# Reading the interface between a minibinder and RsfS

The target is the ribosomal silencing factor RsfS from Planctomycetota: MVEKQVMDNKEFAFEAAKIAAGLNCTDVKVVDLRGKSPATEFFVIATSTSARQSRTVADDIDDFAEEAGHARYGRAGYDIGRWILLDYVDVVVHVFDAESRDYYQLESLWGDAKEYAVAE

The starting design is a 94-residue minibinder: SKEKAKKSVEYYLALFEAAKEKGILDFAADALIYLLEFLDDHIDDFDDDEIDEIVDIAYDFLDYVRDKASKNIQEEIKKLVNDIIISARERRRR

A model of the two together, with the target as the first chain:
Amino acid sequence: MVEKQVMDNKEFAFEAAKIAAGLNCTDVKVVDLRGKSPATEFFVIATSTSARQSRTVADDIDDFAEEAGHARYGRAGYDIGRWILLDYVDVVVHVFDAESRDYYQLESLWGDAKEYAVAE
Amino acid sequence: SKEKAKKSVEYYLALFEAAKEKGILDFAADALIYLLEFLDDHIDDFDDDEIDEIVDIAYDFLDYVRDKASKNIQEEIKKLVNDIIISARERRRR
Repeated sequence: MVEKQVMDNKEFAFEAAKIAAGLNCTDVKVVDLRGKSPATEFFVIATSTSARQSRTVADDIDDFAEEAGHARYGRAGYDIGRWILLDYVDVVVHVFDAESRDYYQLESLWGDAKEYAVAE
Repeated sequence: SKEKAKKSVEYYLALFEAAKEKGILDFAADALIYLLEFLDDHIDDFDDDEIDEIVDIAYDFLDYVRDKASKNIQEEIKKLVNDIIISARERRRR
């Protein structure tokens, strides 16, 4: 494993999404914000079935991110587990419980952005 | 770095503003809490003017939700704002 290599942001976002889908998250998407927001390039959004699952998904994504050269810059909402945010600067991962996902509809904030469904 | 921290704040602000615009005040408050927690953790990456701007946004939101959001979430935001003010003062004394 080459520690000097940093995984491409798009590839990292898709791999994070695959981890969430592989842990039985639903409605998993990658959203391409390039040209739409100066703040980040991609976000990943996934729906979990429980706070425990959300925390496990977040932990597994963060473990992968470290191996991929993407150090975590921030984490919020982990203890409550209704909306967990993992901030890797150019990629941000959101794991919601079902109620919060449906109510907030985060991806609608950038309705013009290209979306990719993952693990249909 | 200061550039990365400013990008993160911009993203958190975008979440906050969009939730507020949609009238989803509980999530707007949560986004603001996430922003304030981030700012406190990264206080050294921001100058006083940048800190004051975010604090003003928080005070404006508290005024906006005074009769709309739960007292518990308003008190949590107030506590975080106070923590940030204290952190900024401690930084200046170093």

The binder lays two helices across a site built from strands, loops and a helical stretch. The target's strands supply Y73, W83, L85, D87, V92 and H94. Its loops add S37, A39, T40, V89, D90 and W110, and the helical stretch runs from Y103 to L109.

All structures and binding outcomes here come from computation, not measurement. Each variant makes its replacements in the best design so far and is compared with it.

## The first helix and nearby positions

What happens with A to Y at position 5, in the first helix, and A to N at position 31, in the second?

Result: computed binding goes down sharply, and the starting design stays. Binder Y5 lies against target Y73 but lacks the backbone hydrogen bond that alanine made. N31 still meets target W83, perhaps an awkward neighbour for a polar amide. Either replacement could be responsible.

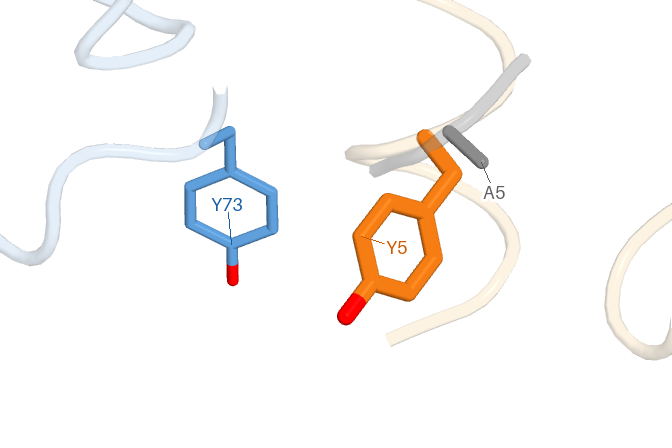
A to Y at position 5 beside target Y73, with the old side chain in gray, the new one in orange and target residues in blue. These views use one predicted model apiece and draw its polar contacts as dashes; only those that persist from model to model count as bonds in the text.

How does the binder respond to K to R at position 7 and A to E at position 14, both in the first helix?

Result: computed binding goes up, and both are carried forward. Binder R7 keeps lysine's salt bridge to target D90, adds a hydrogen bond to the A39 backbone and rests against V89. Where alanine only grazed target W110, E14 leans on it and hydrogen-bonds to S37. The longer side chains seem to suit these loops, though they share the credit.

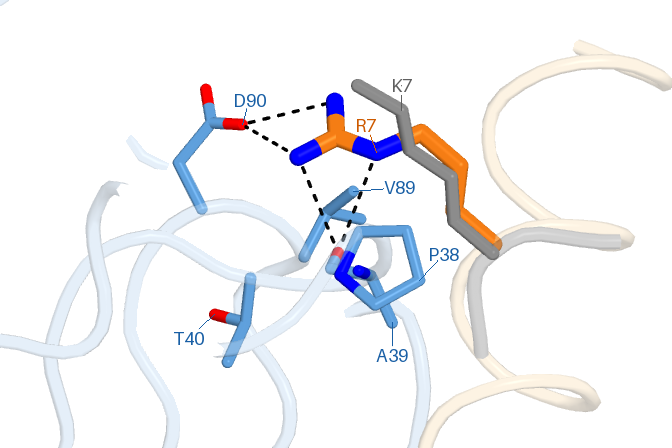
K to R at position 7, with target P38, A39, T40, V89 and D90.

What follows from Y to H at position 11 and, in the second helix, F to Y at position 27?

Result: a large drop in computed binding, so neither is kept. Binder Y11 spanned target A39, T40, V92, H94 and W110 and hydrogen-bonded to H94. The smaller histidine reaches only F43 and V92. Binder Y27 also loses phenylalanine's contact with target L109. An underfilled pocket is plausible, but the hydroxyl added at 27 may matter too.

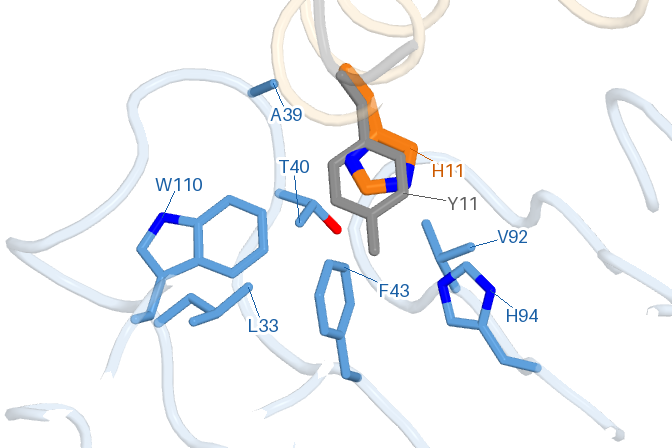
Y to H at position 11, among target A39, T40, F43, V92, H94 and W110.

What does Y to R at position 12 do on its own?

Result: computed binding goes up, and R12 joins the best design so far. The tyrosine rested against target L85, whereas arginine lies along D87 and forms a salt bridge with it. Pairing with that acid appears to be worth more than the hydrophobic contact given up.

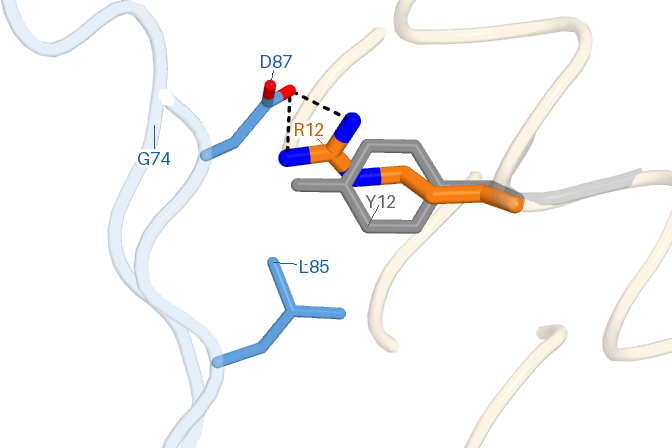
Y to R at position 12, near target G74, L85 and D87.

And L to G at position 15, further along the same helix?

Result: computed binding goes down steeply, and leucine stays. It nestled among target W83, L106 and W110, while glycine only skims L109 and W110. Binder Y11 also loses its hydrogen bond to target H94. Removing the side chain probably leaves a hydrophobic cavity and may loosen the helix.

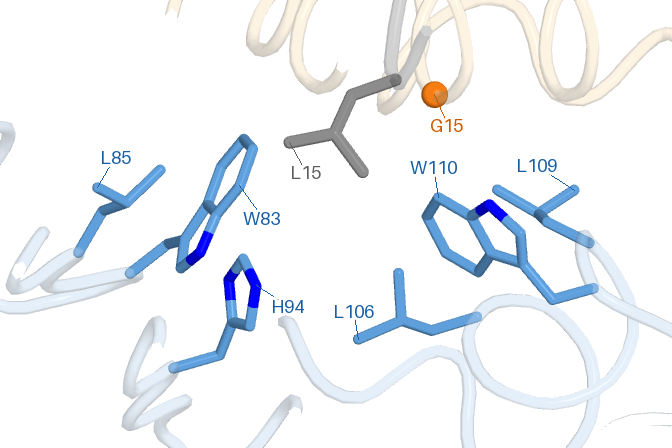
L to G at position 15, with target W83, L106, L109 and W110.

How do Y to K at position 11 and F to M at position 27 fare?

Result: the pair is dropped, as computed binding goes far down. Binder K11 gains a salt bridge to target D87 and a hydrogen bond to the V89 backbone, but leaves T40, H94 and W110. M27 keeps phenylalanine's partners. This points toward the lost tyrosine without isolating it: new polar bonds may not make up for a vacated pocket.

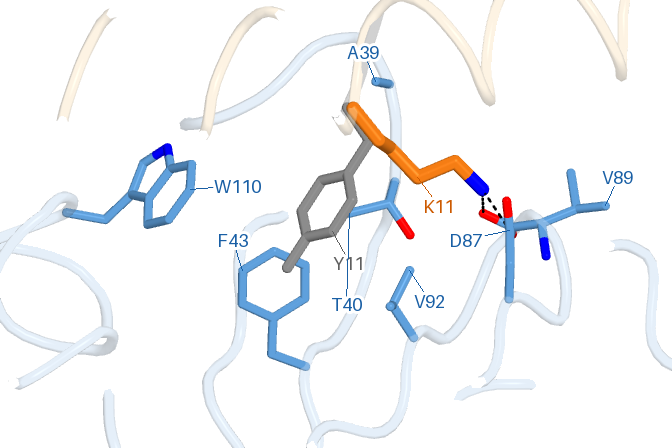
Y to K at position 11, with target D87, V89, V92 and W110.

## The connecting loop and the first helix

What comes of R to K at position 12 with I to E at position 24, in the loop between the helices?

Result: computed binding goes down by a wide margin, and neither is retained. Binder K12 preserves the salt bridge to target D87 but not arginine's close packing. E24 hardly reaches target Y103, which isoleucine lay against. Keeping the positive charge is not enough here, although the cost may lie in putting an acid beside an aromatic ring.

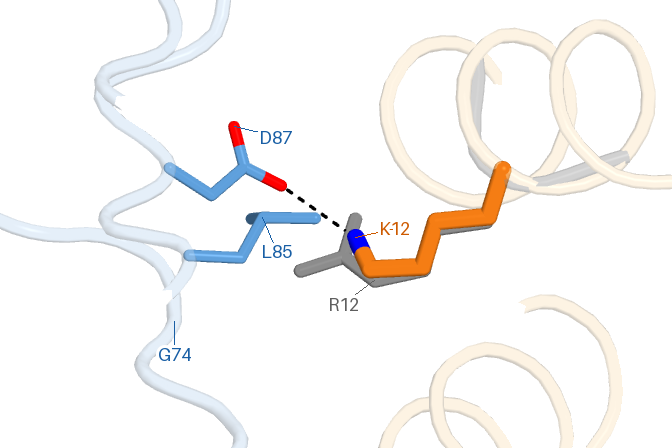
R to K at position 12, near target G74, L85 and D87.

What if the replacements are R to V at position 12 and I to L at position 24?

Result: computed binding goes down heavily, leaving the best design so far unchanged. Binder V12 has no lasting contact with the target, so that salt bridge is gone. L24 only brushes target Y103 and Y104. Both lost charge pairing and altered side-chain shape could contribute.

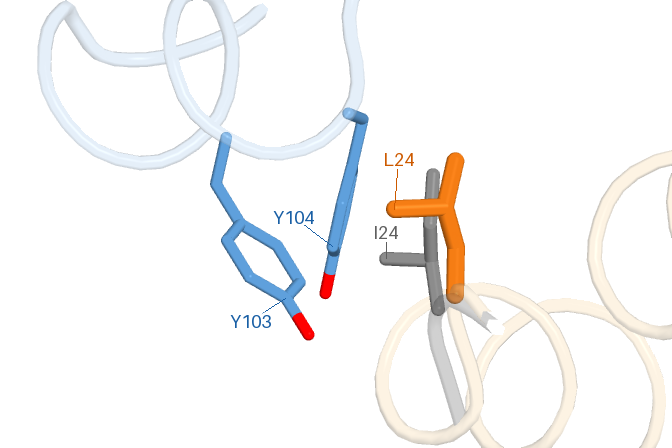
I to L at position 24, beside target Y103 and Y104.

What about K to V at position 4 and A to L at position 18, toward opposite ends of the first helix?

Result: a steep fall in computed binding rules out the pair. Binder V4 retains target Y73 and V89, and L18 adds W110 to alanine's contact with L109. Yet binder R7 slips off target V89, and R12 sits less closely against D87. The bulkier leucine may shift the helix, though these contacts do not settle the cause.

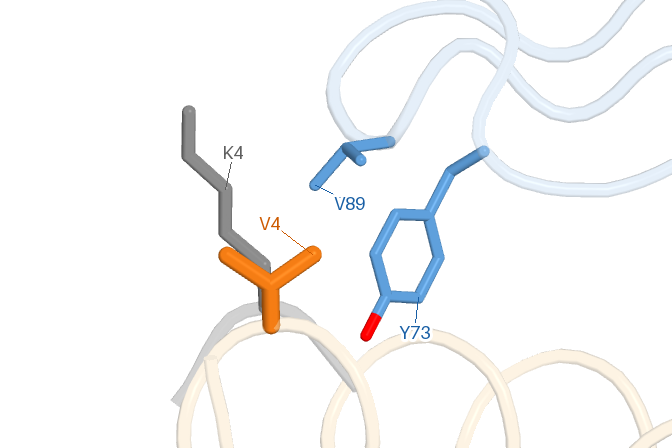
K to V at position 4, with target Y73 and V89.

Where do S to G at position 8 and Y to D at position 11 lead?

Result: computed binding goes down greatly, and both are discarded. Binder G8 cannot make serine's hydrogen bond to target D87. D11 makes only glancing contacts with target A39, T40, F43 and V92. A short acid probably fills this pocket poorly, and it is a likely mismatch so near target D87.

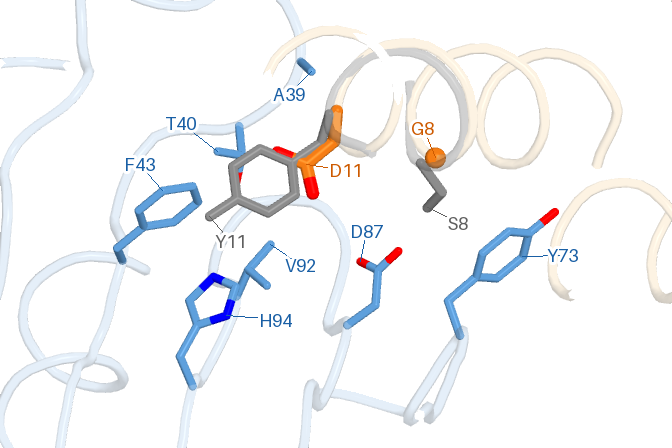
Y to D at position 11 and S to G at position 8, with target T40, D87, V92 and H94.

## The second helix and the target's aromatic residues

What is the effect of K to V at position 22 and Y to E at position 34?

Result: computed binding goes down markedly, so neither stays. Binder Y34 covered target A76, G77, W83 and L85 and hydrogen-bonded to the W83 backbone. Glutamate keeps only the packing with A76 and W83. Binder V22 largely withdraws from target L109. Trading a broad ring for a charge on this nonpolar surface seems the likelier cause.

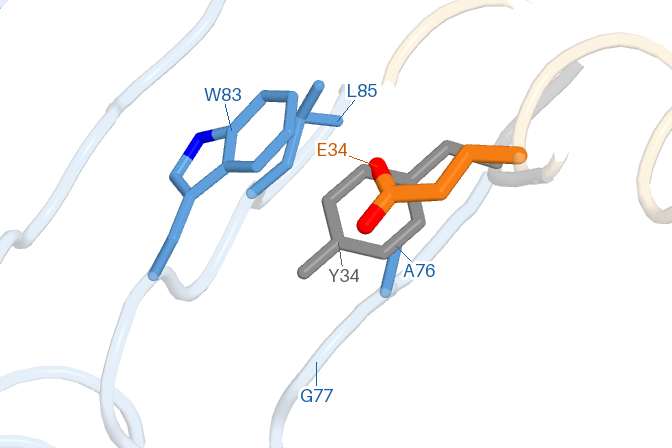
Y to E at position 34, against target A76, G77, W83 and L85.

How about R to L at position 12 with F to Y at position 38?

Result: down goes computed binding, by a large amount, and the pair is set aside. Binder Y38 stays against target Y73 and adds a hydrogen bond to D87. L12 gives up the salt bridge to that acid and only grazes target L85. A neutral hydrogen bond may be a poor substitute for the charge pair.

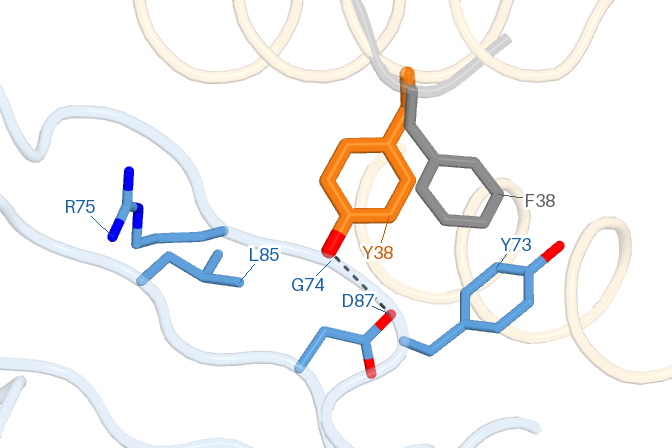
F to Y at position 38, with target Y73, G74, L85 and D87.

What do R to H at position 12 and H to M at position 42 bring?

Result: computed binding goes down, and neither is adopted. Binder H12 rests against target L85, without a salt bridge to D87. M42 touches target Y73 but loses histidine's hydrogen bond to its backbone. Both exchange a polar bond for packing, which may explain the decline.

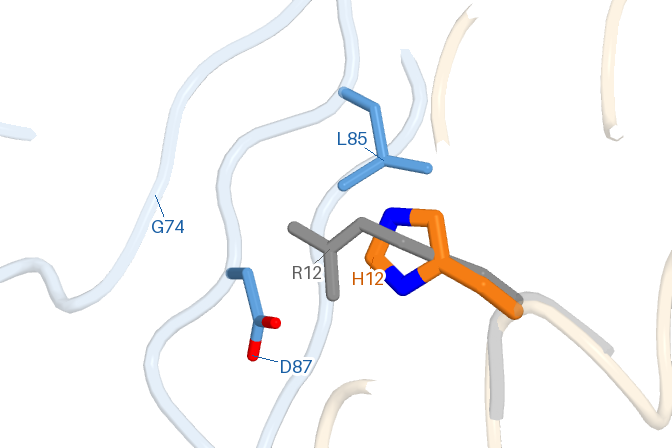
R to H at position 12, near target G74, L85 and D87.

What happens with K to Y at position 4 and E to F at position 37?

Result: computed binding goes down sharply, and the original residues remain. Binder Y4 has lysine's partners, target Y73 and V89. F37 finds no stable partner, where glutamate lightly touched target A76. Binder R7 and F27 lose target V89 and L109 respectively. The new rings appear to add little, but the contacts leave the size of the loss unexplained.

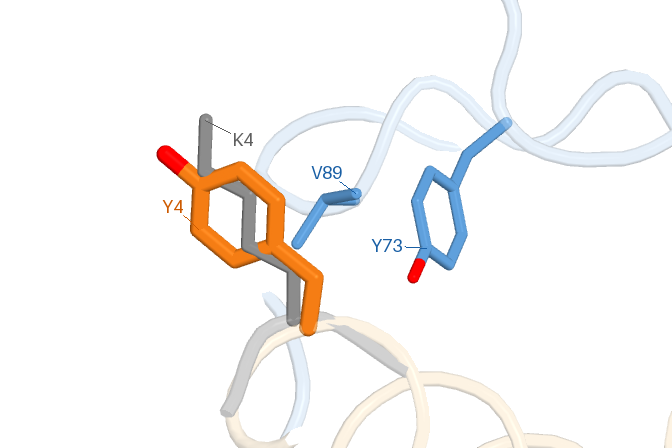
K to Y at position 4, with target Y73 and V89.

And D to F at position 26, early in the second helix?

Result: computed binding goes down, so aspartate stays. It was only just in touch with target Y103 and Y104, and phenylalanine makes no sustained contact at all. Nearby aromatics do not guarantee stacking, and this ring may simply be left facing solvent.

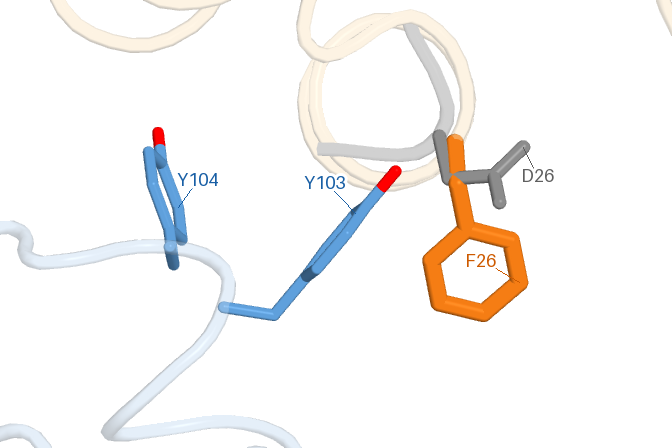
D to F at position 26, near target Y103 and Y104.

## Around target Y73, Y104 and L109

What comes of A to Y at position 5 with A to G at position 18?

Result: computed binding goes up, and both enter the best design so far. Binder Y5 settles against target Y73, which alanine now only grazed, while G18 eases away from L109. Binder E14, I24 and F38 gain contact with target W110, Y104 and G74 respectively, perhaps because the helices seat differently. Y5 appeared in the first variant's large loss, so its value may depend on context, or its partner replacements may account for the difference.

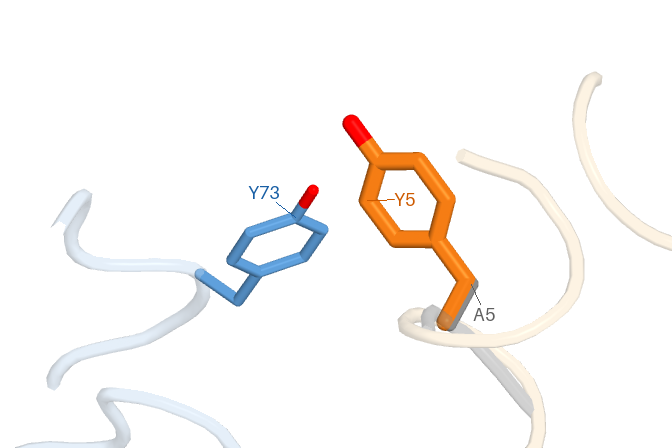
A to Y at position 5, beside target Y73.

What does K to T at position 22 do alone?

Result: computed binding holds about level, and lysine is retained. Threonine has only a faint contact with target L109, which lysine lay against. That contact seems dispensable, strengthening the suspicion that position 34 drove the earlier loss involving V22.

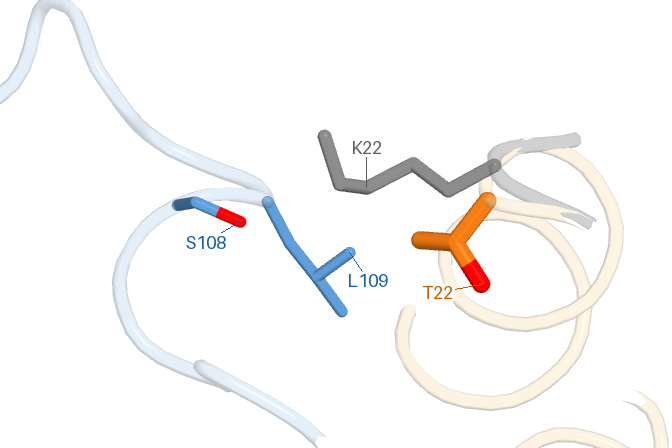
K to T at position 22, with target S108 and L109.

How do D to N at position 26 and D to E at position 30 compare?

Result: computed binding is essentially unchanged, and the pair is not carried forward. Binder N26 comes closer to target Y103. E30 stays against target W83 but loses aspartate's hydrogen bond to Y104. These small changes may cancel, or each may matter little.

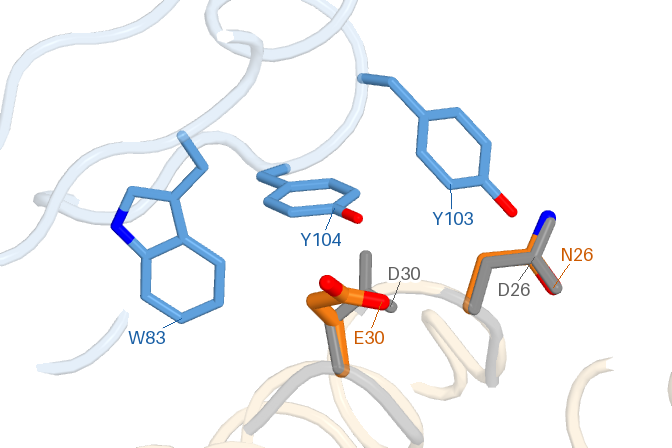
D to E at position 30 and D to N at position 26, with target W83, Y103 and Y104.

## What the target asks of a binder

The best design overall carries Y5, R7, R12, E14 and G18. Its computed binding is far above that of the start, and its interface is predicted with confidence: SKEKYKRSVEYRLELFEGAKEKGILDFAADALIYLLEFLDDHIDDFDDDEIDEIVDIAYDFLDYVRDKASKNIQEEIKKLVNDIIISARERRRR

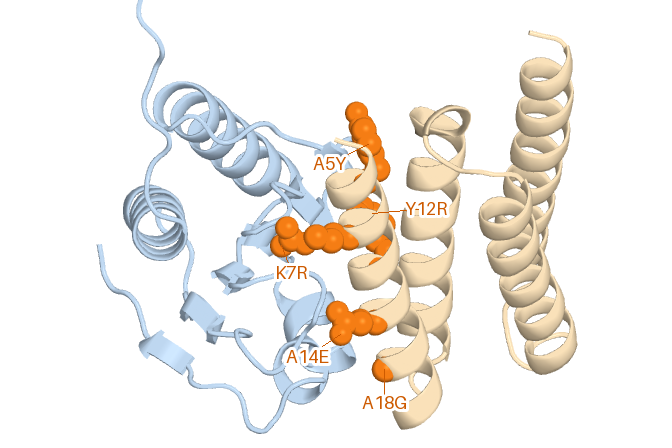
The final complex, with the target in pale blue, the binder in pale orange and side chains that differ from the start as orange spheres.

The predictions favor a hydrophobic centre bordered by well-placed polar groups. The clearest evidence, from single replacements, supports leucine at binder position 15, among target W83, L106 and W110, and arginine at 12, paired with target D87.

Paired replacements suggest keeping tyrosine at 11, by target V92, H94 and W110, and at 34, across target A76, G77, W83 and L85. They also suggest keeping isoleucine at 24 and phenylalanine at 27, against the target's helical stretch. Binder R7 and E14 are favored together for reaching target D90, A39 and S37. Y5 and G18 are likewise supported only as a pair. Position 22 accepts threonine, and 26 and 30 tolerate conservative polar replacements made together.

The predictions argue against emptying position 15, putting smaller or charged residues at 11 or 34, giving up R12, or adding aromatic rings at 26 or 37, where they find no partner.